The starting design was a 93-residue helical minibinder against an acyl-CoA thioesterase from Intrasporangiaceae. All structures and binding effects described here were computed, and none was measured.

Target: MFETEFQMRLRDLNTANHVDNLEVLRIADEARVLFLGGVEGARNEGFGLLASMPPDVFLLAAAQHAEFRSEIMWEPGASYRVCCWIGHIGSSSFTVETEIYTSTEEPDAVTEATMVLVDQETKRPWPLSDDVRAALTEHLDEPLTLRPRSG

Starting design: SREERQEELEEMIEELEEYKDEIDPELLEQLKEVVENAKDEEFLQVEAQLAVIIDFYEALRNGDFKNEAERERYEAIVEDFFEVLGDIRDANQ

Predicted complex (target, then binder):
Amino acid sequence: MFETEFQMRLRDLNTANHVDNLEVLRIADEARVLFLGGVEGARNEGFGLLASMPPDVFLLAAAQHAEFRSEIMWEPGASYRVCCWIGHIGSSSFTVETEIYTSTEEPDAVTEATMVLVDQETKRPWPLSDDVRAALTEHLDEPLTLRPRSG
Amino acid sequence: SREERQEELEEMIEELEEYKDEIDPELLEQLKEVVENAKDEEFLQVEAQLAVIIDFYEALRNGDFKNEAERERYEAIVEDFFEVLGDIRDANQ
Repeated sequence: MFETEFQMRLRDLNTANHVDNLEVLRIADEARVLFLGGVEGARNEGFGLLASMPPDVFLLAAAQHAEFRSEIMWEPGASYRVCCWIGHIGSSSFTVETEIYTSTEEPDAVTEATMVLVDQETKRPWPLSDDVRAALTEHLDEPLTLRPRSG
Repeated sequence: SREERQEELEEMIEELEEYKDEIDPELLEQLKEVVENAKDEEFLQVEAQLAVIIDFYEALRNGDFKNEAERERYEAIVEDFFEVLGDIRDANQ
């Protein structure tokens, strides 16, 4: 399981001592970049879990689902502890599960991002190579339990 | 260009039609309407979600799931995308 830490900033607040939900999503996105080695729509950058991805293949976010489970209060010296793992691996797609903690007990927010690899030239899904699939599989674990989208 | 992206989405629909025996006909018709009416700002989202849907049906046909739980999880993702794309269609009508 990948783990990283970000400093909590006063600029994250939208009210006194309350962290903005949009800033929480930004933190999740930053952790995912460190984990995978690319930003949404970016070319292969040669680092992270997807380092062996060909330069003509790019990573696209098909969706991101988030649950904000508790308010995050700013405190001096506080930081976000962020965990990422792979919850599902398809033929050209996979999910990234993210948990954000500001305490040691339960995540204050969780996200699940569905990622797809696309061939830049054909614009079609790019099947995971053996190397990329193996890298993702090393971080595969049980997915987050998210509340179902209301029918 | 917009025209090129529209053509790409239509080609993705053509690919999905190869899986017509696996896809609910009503859902396939929904996707055709989504592509026909998609706005410029929706193209990337629609493309990405269609790619995942295609990926699922290809895996389903080939039996590329380790077990039933994996298939059910992937299917749940795809069901969410059908719902989101249906919302896009409804908003664009």

Binder helices 3 and 4 lay across the target's strands. Their Ala48, Val52 and Phe81 covered a patch formed by target Leu60, Ala62, Ala63 and Thr114, while binder Asp55 hydrogen-bonded to target Ser91, Ser92 and Ser93. Binder Arg73 formed salt bridges with target Glu97 and Glu112, and helix 1 reached the target loop carrying Lys123 and Arg124.

## Step 1

E8Y + A48I was predicted to be neutral and was not kept. Binder position 8 moved from target Lys123 to Arg124, and position 48 exchanged target Ala62 for Val116. The binder shifted, gaining hydrogen bonds to the Lys123 loop but losing its Glu15 salt bridge to target Arg124, so the effects may have cancelled.

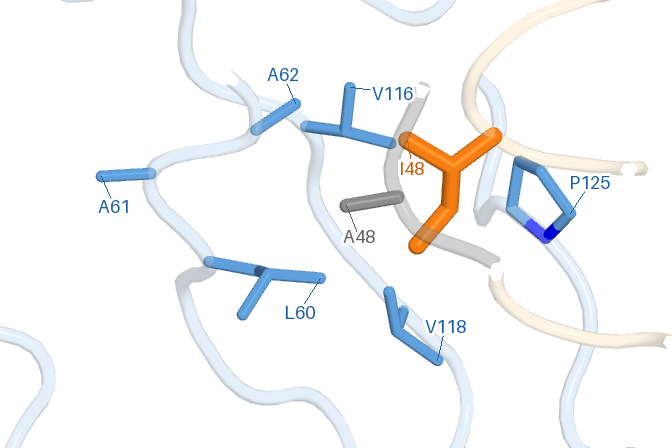
A48I near target Leu60, Ala62 and Val116, with the old side chain gray, the new one orange and target residues blue. Each close-up shows one of several predicted models, with close polar atoms joined by dashes; the text counts only contacts that most of the models share.

## Step 2

With E8Q + I77N, computed binding went down, and the starting design stayed. Binder Glu8 had rested against target Lys123, and Ile77 had grazed target Thr95 and Thr114. The variant could not be placed reliably, so its contacts offered no explanation.

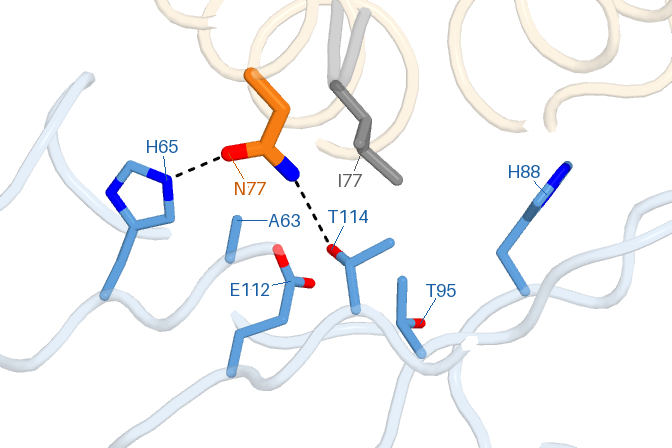
I77N near target Thr95 and Thr114.

## Step 3

L44I + A48V left computed binding about level and was set aside. Binder Ile44 reached target Lys123, where leucine had made no lasting contact, and position 48 again traded target Ala62 for Val116. The binder shifted and lost its Glu15 salt bridge, perhaps offsetting the new packing.

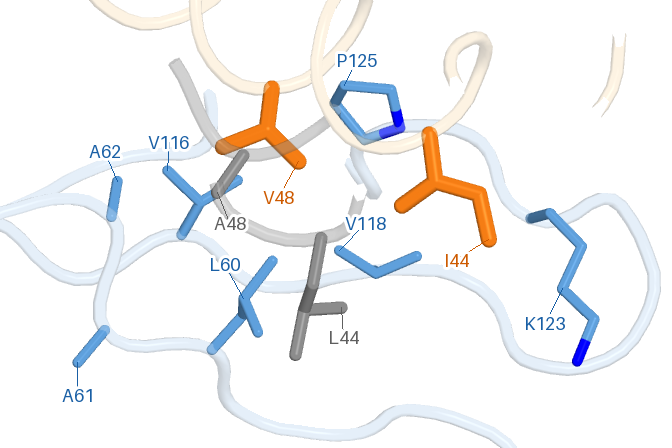
L44I + A48V near target Leu60, Val116 and Lys123.

## Step 4

L44I + A59D gave a predicted gain and became the best design so far. Binder Ala59 had only brushed target Ser91, whereas Asp59 hydrogen-bonded to its side chain and backbone. A carboxylate suits such hydroxyl and amide donors. Position 44 had no stable contact before or after, making Asp59 the likelier cause, though it was not tested alone.

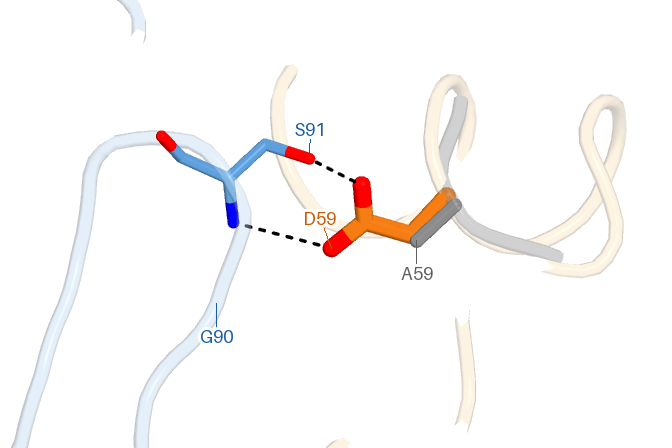
A59D beside target Gly90 and Ser91.

## Step 5

A48W + I77L brought a large predicted loss and was dropped. Binder Ala48 had sat against target Leu60 and Ala62, with Ile77 just reaching target Thr95 and Thr114. No dependable complex emerged. Valine and isoleucine had been tolerated at 48, so tryptophan may have been too bulky, but Leu77 could also have been responsible.

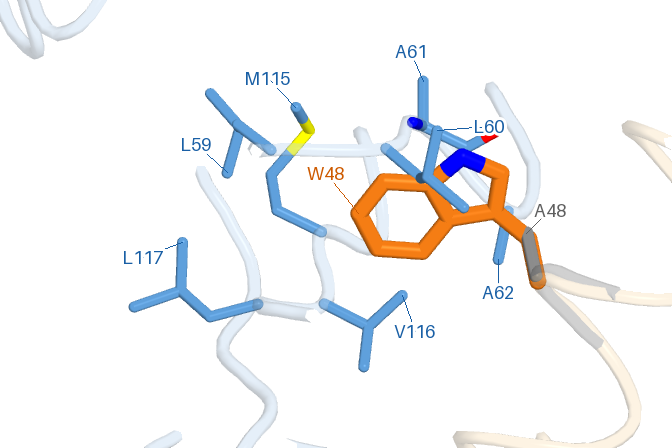
A48W laid onto the earlier pose, near target Leu60, Ala62 and Val116.

## Step 6

V52T + E70N was predicted to be strongly deleterious and was discarded. Binder Val52 had packed against target Val116, and binder Glu70 against target His88. The variant's position was uncertain. Threonine may have put a hydroxyl into a nonpolar contact, or the shorter, neutral asparagine may have served the histidine poorly.

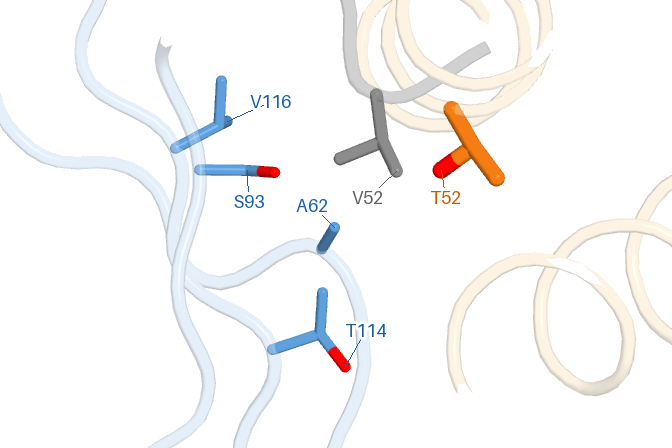
V52T laid onto the earlier pose, near target Thr114 and Val116.

## Step 7

Y74T + F81W sent computed binding far down, and neither change was kept. Binder Tyr74 had touched target His88 and hydrogen-bonded to Ser93, while binder Phe81 covered target Ala62, Ala63 and Thr114. With no trustworthy pose, lost reach at 74 and crowding at 81 both remained possible causes.

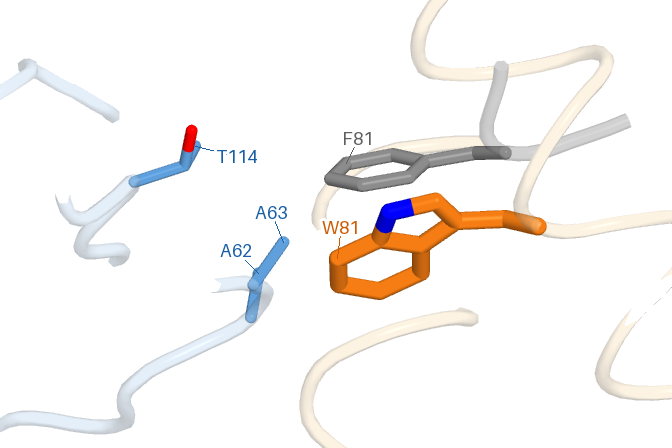
F81W near target Ala62, Ala63 and Thr114.

## Step 8

The A51S + D55S variant was predicted to bind much more weakly and was rejected. Binder Ala51 had contacted target Val116, and Asp55 had hydrogen-bonded across target Ser91 to Ser93. No clear binding mode remained. Serine probably lacked the reach and charge to replace aspartate, although added polarity at 51 may also have hurt.

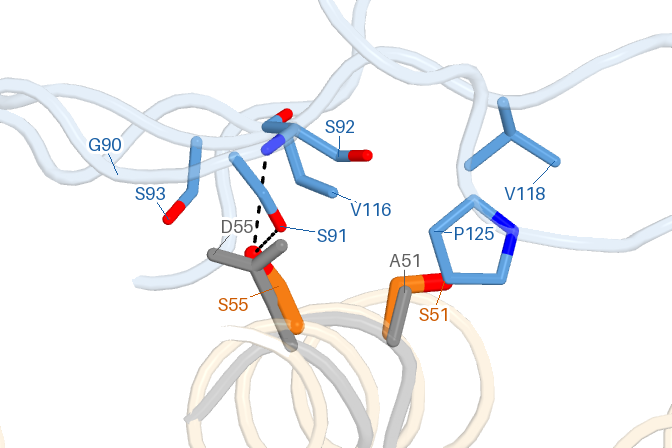
A51S + D55S near target Ser91, Ser92, Ser93 and Val116.

## Step 9

A69R + Y74Q was predicted to be beneficial, and both changes were carried forward. Binder Ala69 had lacked a stable partner, but the long, positive Arg69 formed a salt bridge with target Glu142. Binder Gln74 kept tyrosine's contact with target His88 without its hydrogen bond to Ser93. The new charge pair plausibly helped, and an aromatic ring at 74 appeared dispensable.

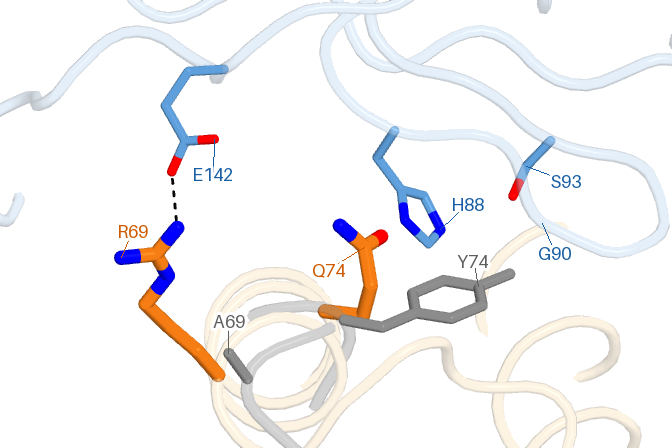
A69R + Y74Q near target His88, Ser93 and Glu142.

## Step 10

E47S + I77L produced a large predicted loss, leaving the best design so far unchanged. Shortening binder Glu47 removed its contact with target Leu60, while Leu77 packed against target Thr114, which isoleucine had only skimmed. The binder shifted, and its Glu15, Val52 and Ile54 lost packing contacts, which may have outweighed the gains elsewhere. Leu77 had now featured in two large losses, though never alone.

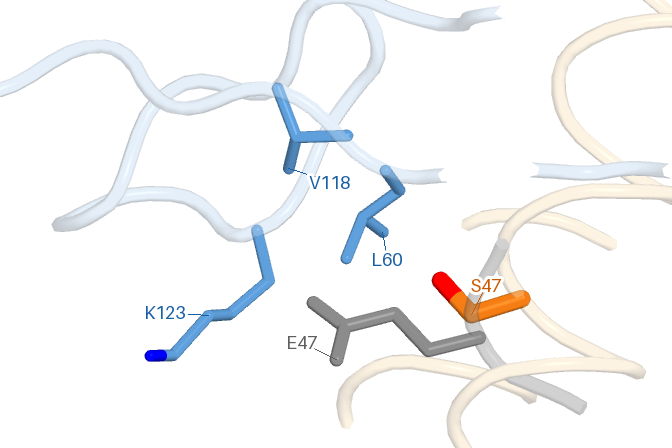
E47S near target Leu60, Val118 and Lys123.

## Step 11

After V52M + V84Y, computed binding fell sharply, and the pair was dropped. Binder Val52 had fitted against target Thr114 and Val116, whereas binder Val84 had no regular partner. The variant found no convincing placement. Together with step 6, this suggested that position 52 favored a compact nonpolar side chain, although neither step isolated it.

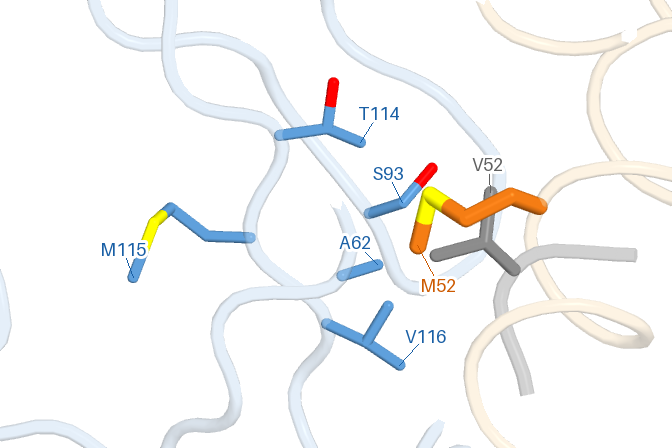
V52M near target Ala62, Thr114 and Val116.

## Step 12

D55F alone was predicted to be strongly deleterious and was not kept. Binder Asp55 had hydrogen-bonded to the backbone of target Ser92 and the hydroxyls of Ser92 and Ser93. A bulky phenyl ring cannot replace those bonds, which probably explains why no reliable complex was found.

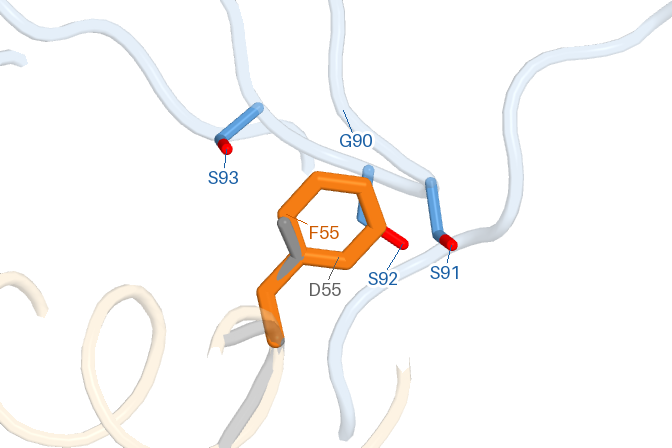
D55F laid onto the earlier pose, beside target Ser91, Ser92 and Ser93.

## Step 13

D55P + Q74D also gave a large predicted loss and was discarded, with its pose unresolved. Proline removed the carboxylate facing the target serines and may have distorted helix 3. Aspartate at binder position 74 may also have been too short to keep glutamine's contact with target His88.

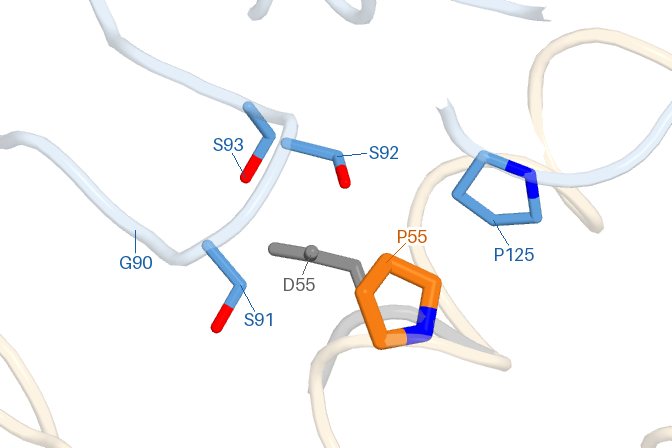
D55P laid onto the earlier pose, near target Ser91, Ser92 and Ser93.

## Step 14

With E8Y + Q49R, computed binding went up greatly, giving a new best design so far. Binder position 8 gave up a salt bridge with target Lys123 and packed against Arg124 and Pro125, surfaces that suit an aromatic ring. Binder Arg49 retained glutamine's hydrogen bond to the backbone of target Ala62.

The pose shifted, bringing binder Arg5, Ile44 and Ala48 against target Lys123, Phe58 and Val116, respectively, while binder Glu15 left target Arg124. E8Y had been neutral alongside A48I, so the gain may have depended on Arg49 or on the other differences between the designs.

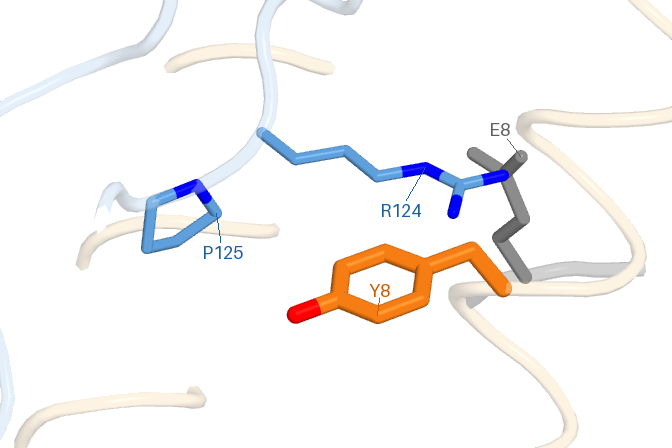
E8Y beside target Arg124 and Pro125, with the old binder laid onto the new pose.

## Step 15

The N67S variant was predicted to bind more tightly and was kept. At this binder loop position, both asparagine and serine hydrogen-bonded to target Glu142. Binder Glu70 gained a contact with target Pro143, so the smaller residue may have let this region settle closer.

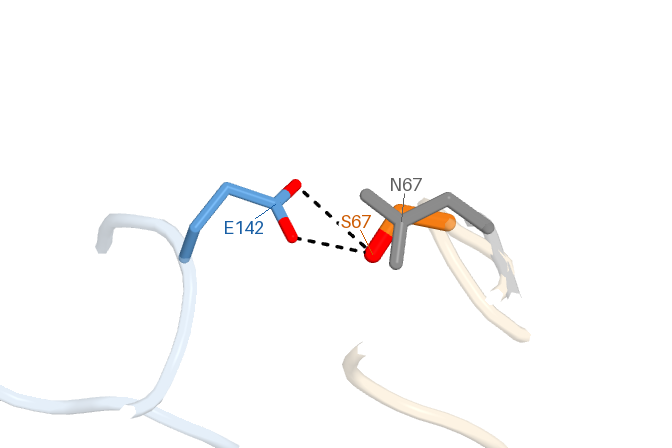
N67S beside target Glu142.

## Step 16

E47Y + R49E lowered computed binding and was not adopted. Binder Glu47 had scarcely reached the target, whereas Tyr47 packed against target Val118 and hydrogen-bonded to the backbone of Lys123 and Arg124. Binder Glu49, however, lost the bond to target Ala62, probably because glutamate cannot donate to a backbone carbonyl as glutamine and arginine can. The binder also shifted, taking its Ile44 off target Phe58.

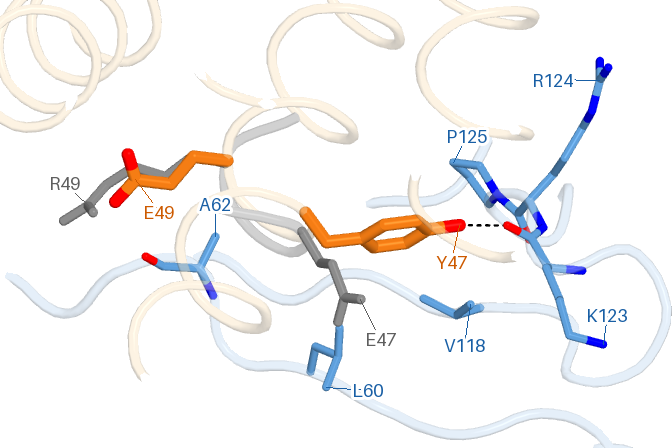
E47Y + R49E near target Ala62, Val118, Lys123 and Arg124, with the old binder laid onto the new pose.

## The final design

The overall best came from step 15 and carried E8Y + L44I + Q49R + A59D + N67S + A69R + Y74Q. It was predicted to bind much more tightly than the start, with a confidently modelled interface.

Final design: SREERQEYLEEMIEELEEYKDEIDPELLEQLKEVVENAKDEEFIQVEARLAVIIDFYEDLRNGDFKSERERERQEAIVEDFFEVLGDIRDANQ

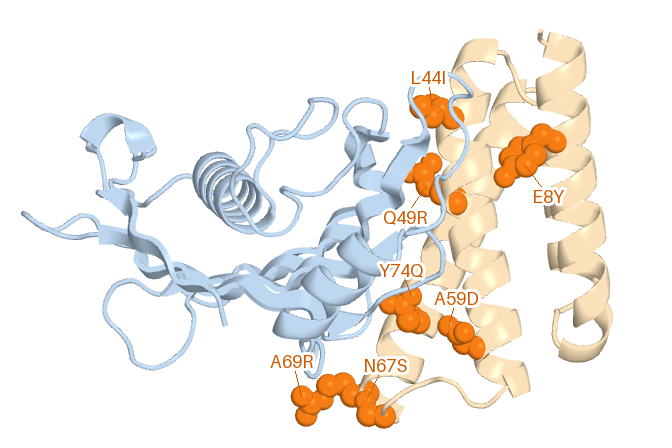
The final complex, with the target pale blue, the binder pale orange and side chains that differ from the start as orange spheres.

## What the target wants

The predictions favored aspartate at binder position 55, hydrogen-bonded to the target's Ser91 loop. Every variant replacing it showed a large predicted loss. Nearby Asp59 accompanied a gain, though it was not among the final contacts.

Over the target's strands, they favored nonpolar binder residues: Ile44 against target Phe58 and Val118, small Ala48 against Val116, and Phe81 against Ala62 and Ala63. Binder position 49 appeared to need a hydrogen-bond donor for the target backbone, and binder Tyr8 and Ala51 covered target Pro125.

Polar partners completed the interface. Binder Ser67 and Arg69 met target Glu142, binder Glu70 and Gln74 met target His88, binder Arg73 paired with target Glu112, and binder Asp80 and Glu83 paired with target Arg149.

Beyond replacing Asp55, the binder changes to avoid were tryptophan at 48 or 81, threonine or methionine at 52, glutamate at 49, and asparagine or leucine at 77. These cautions are less certain, because each came paired with another change.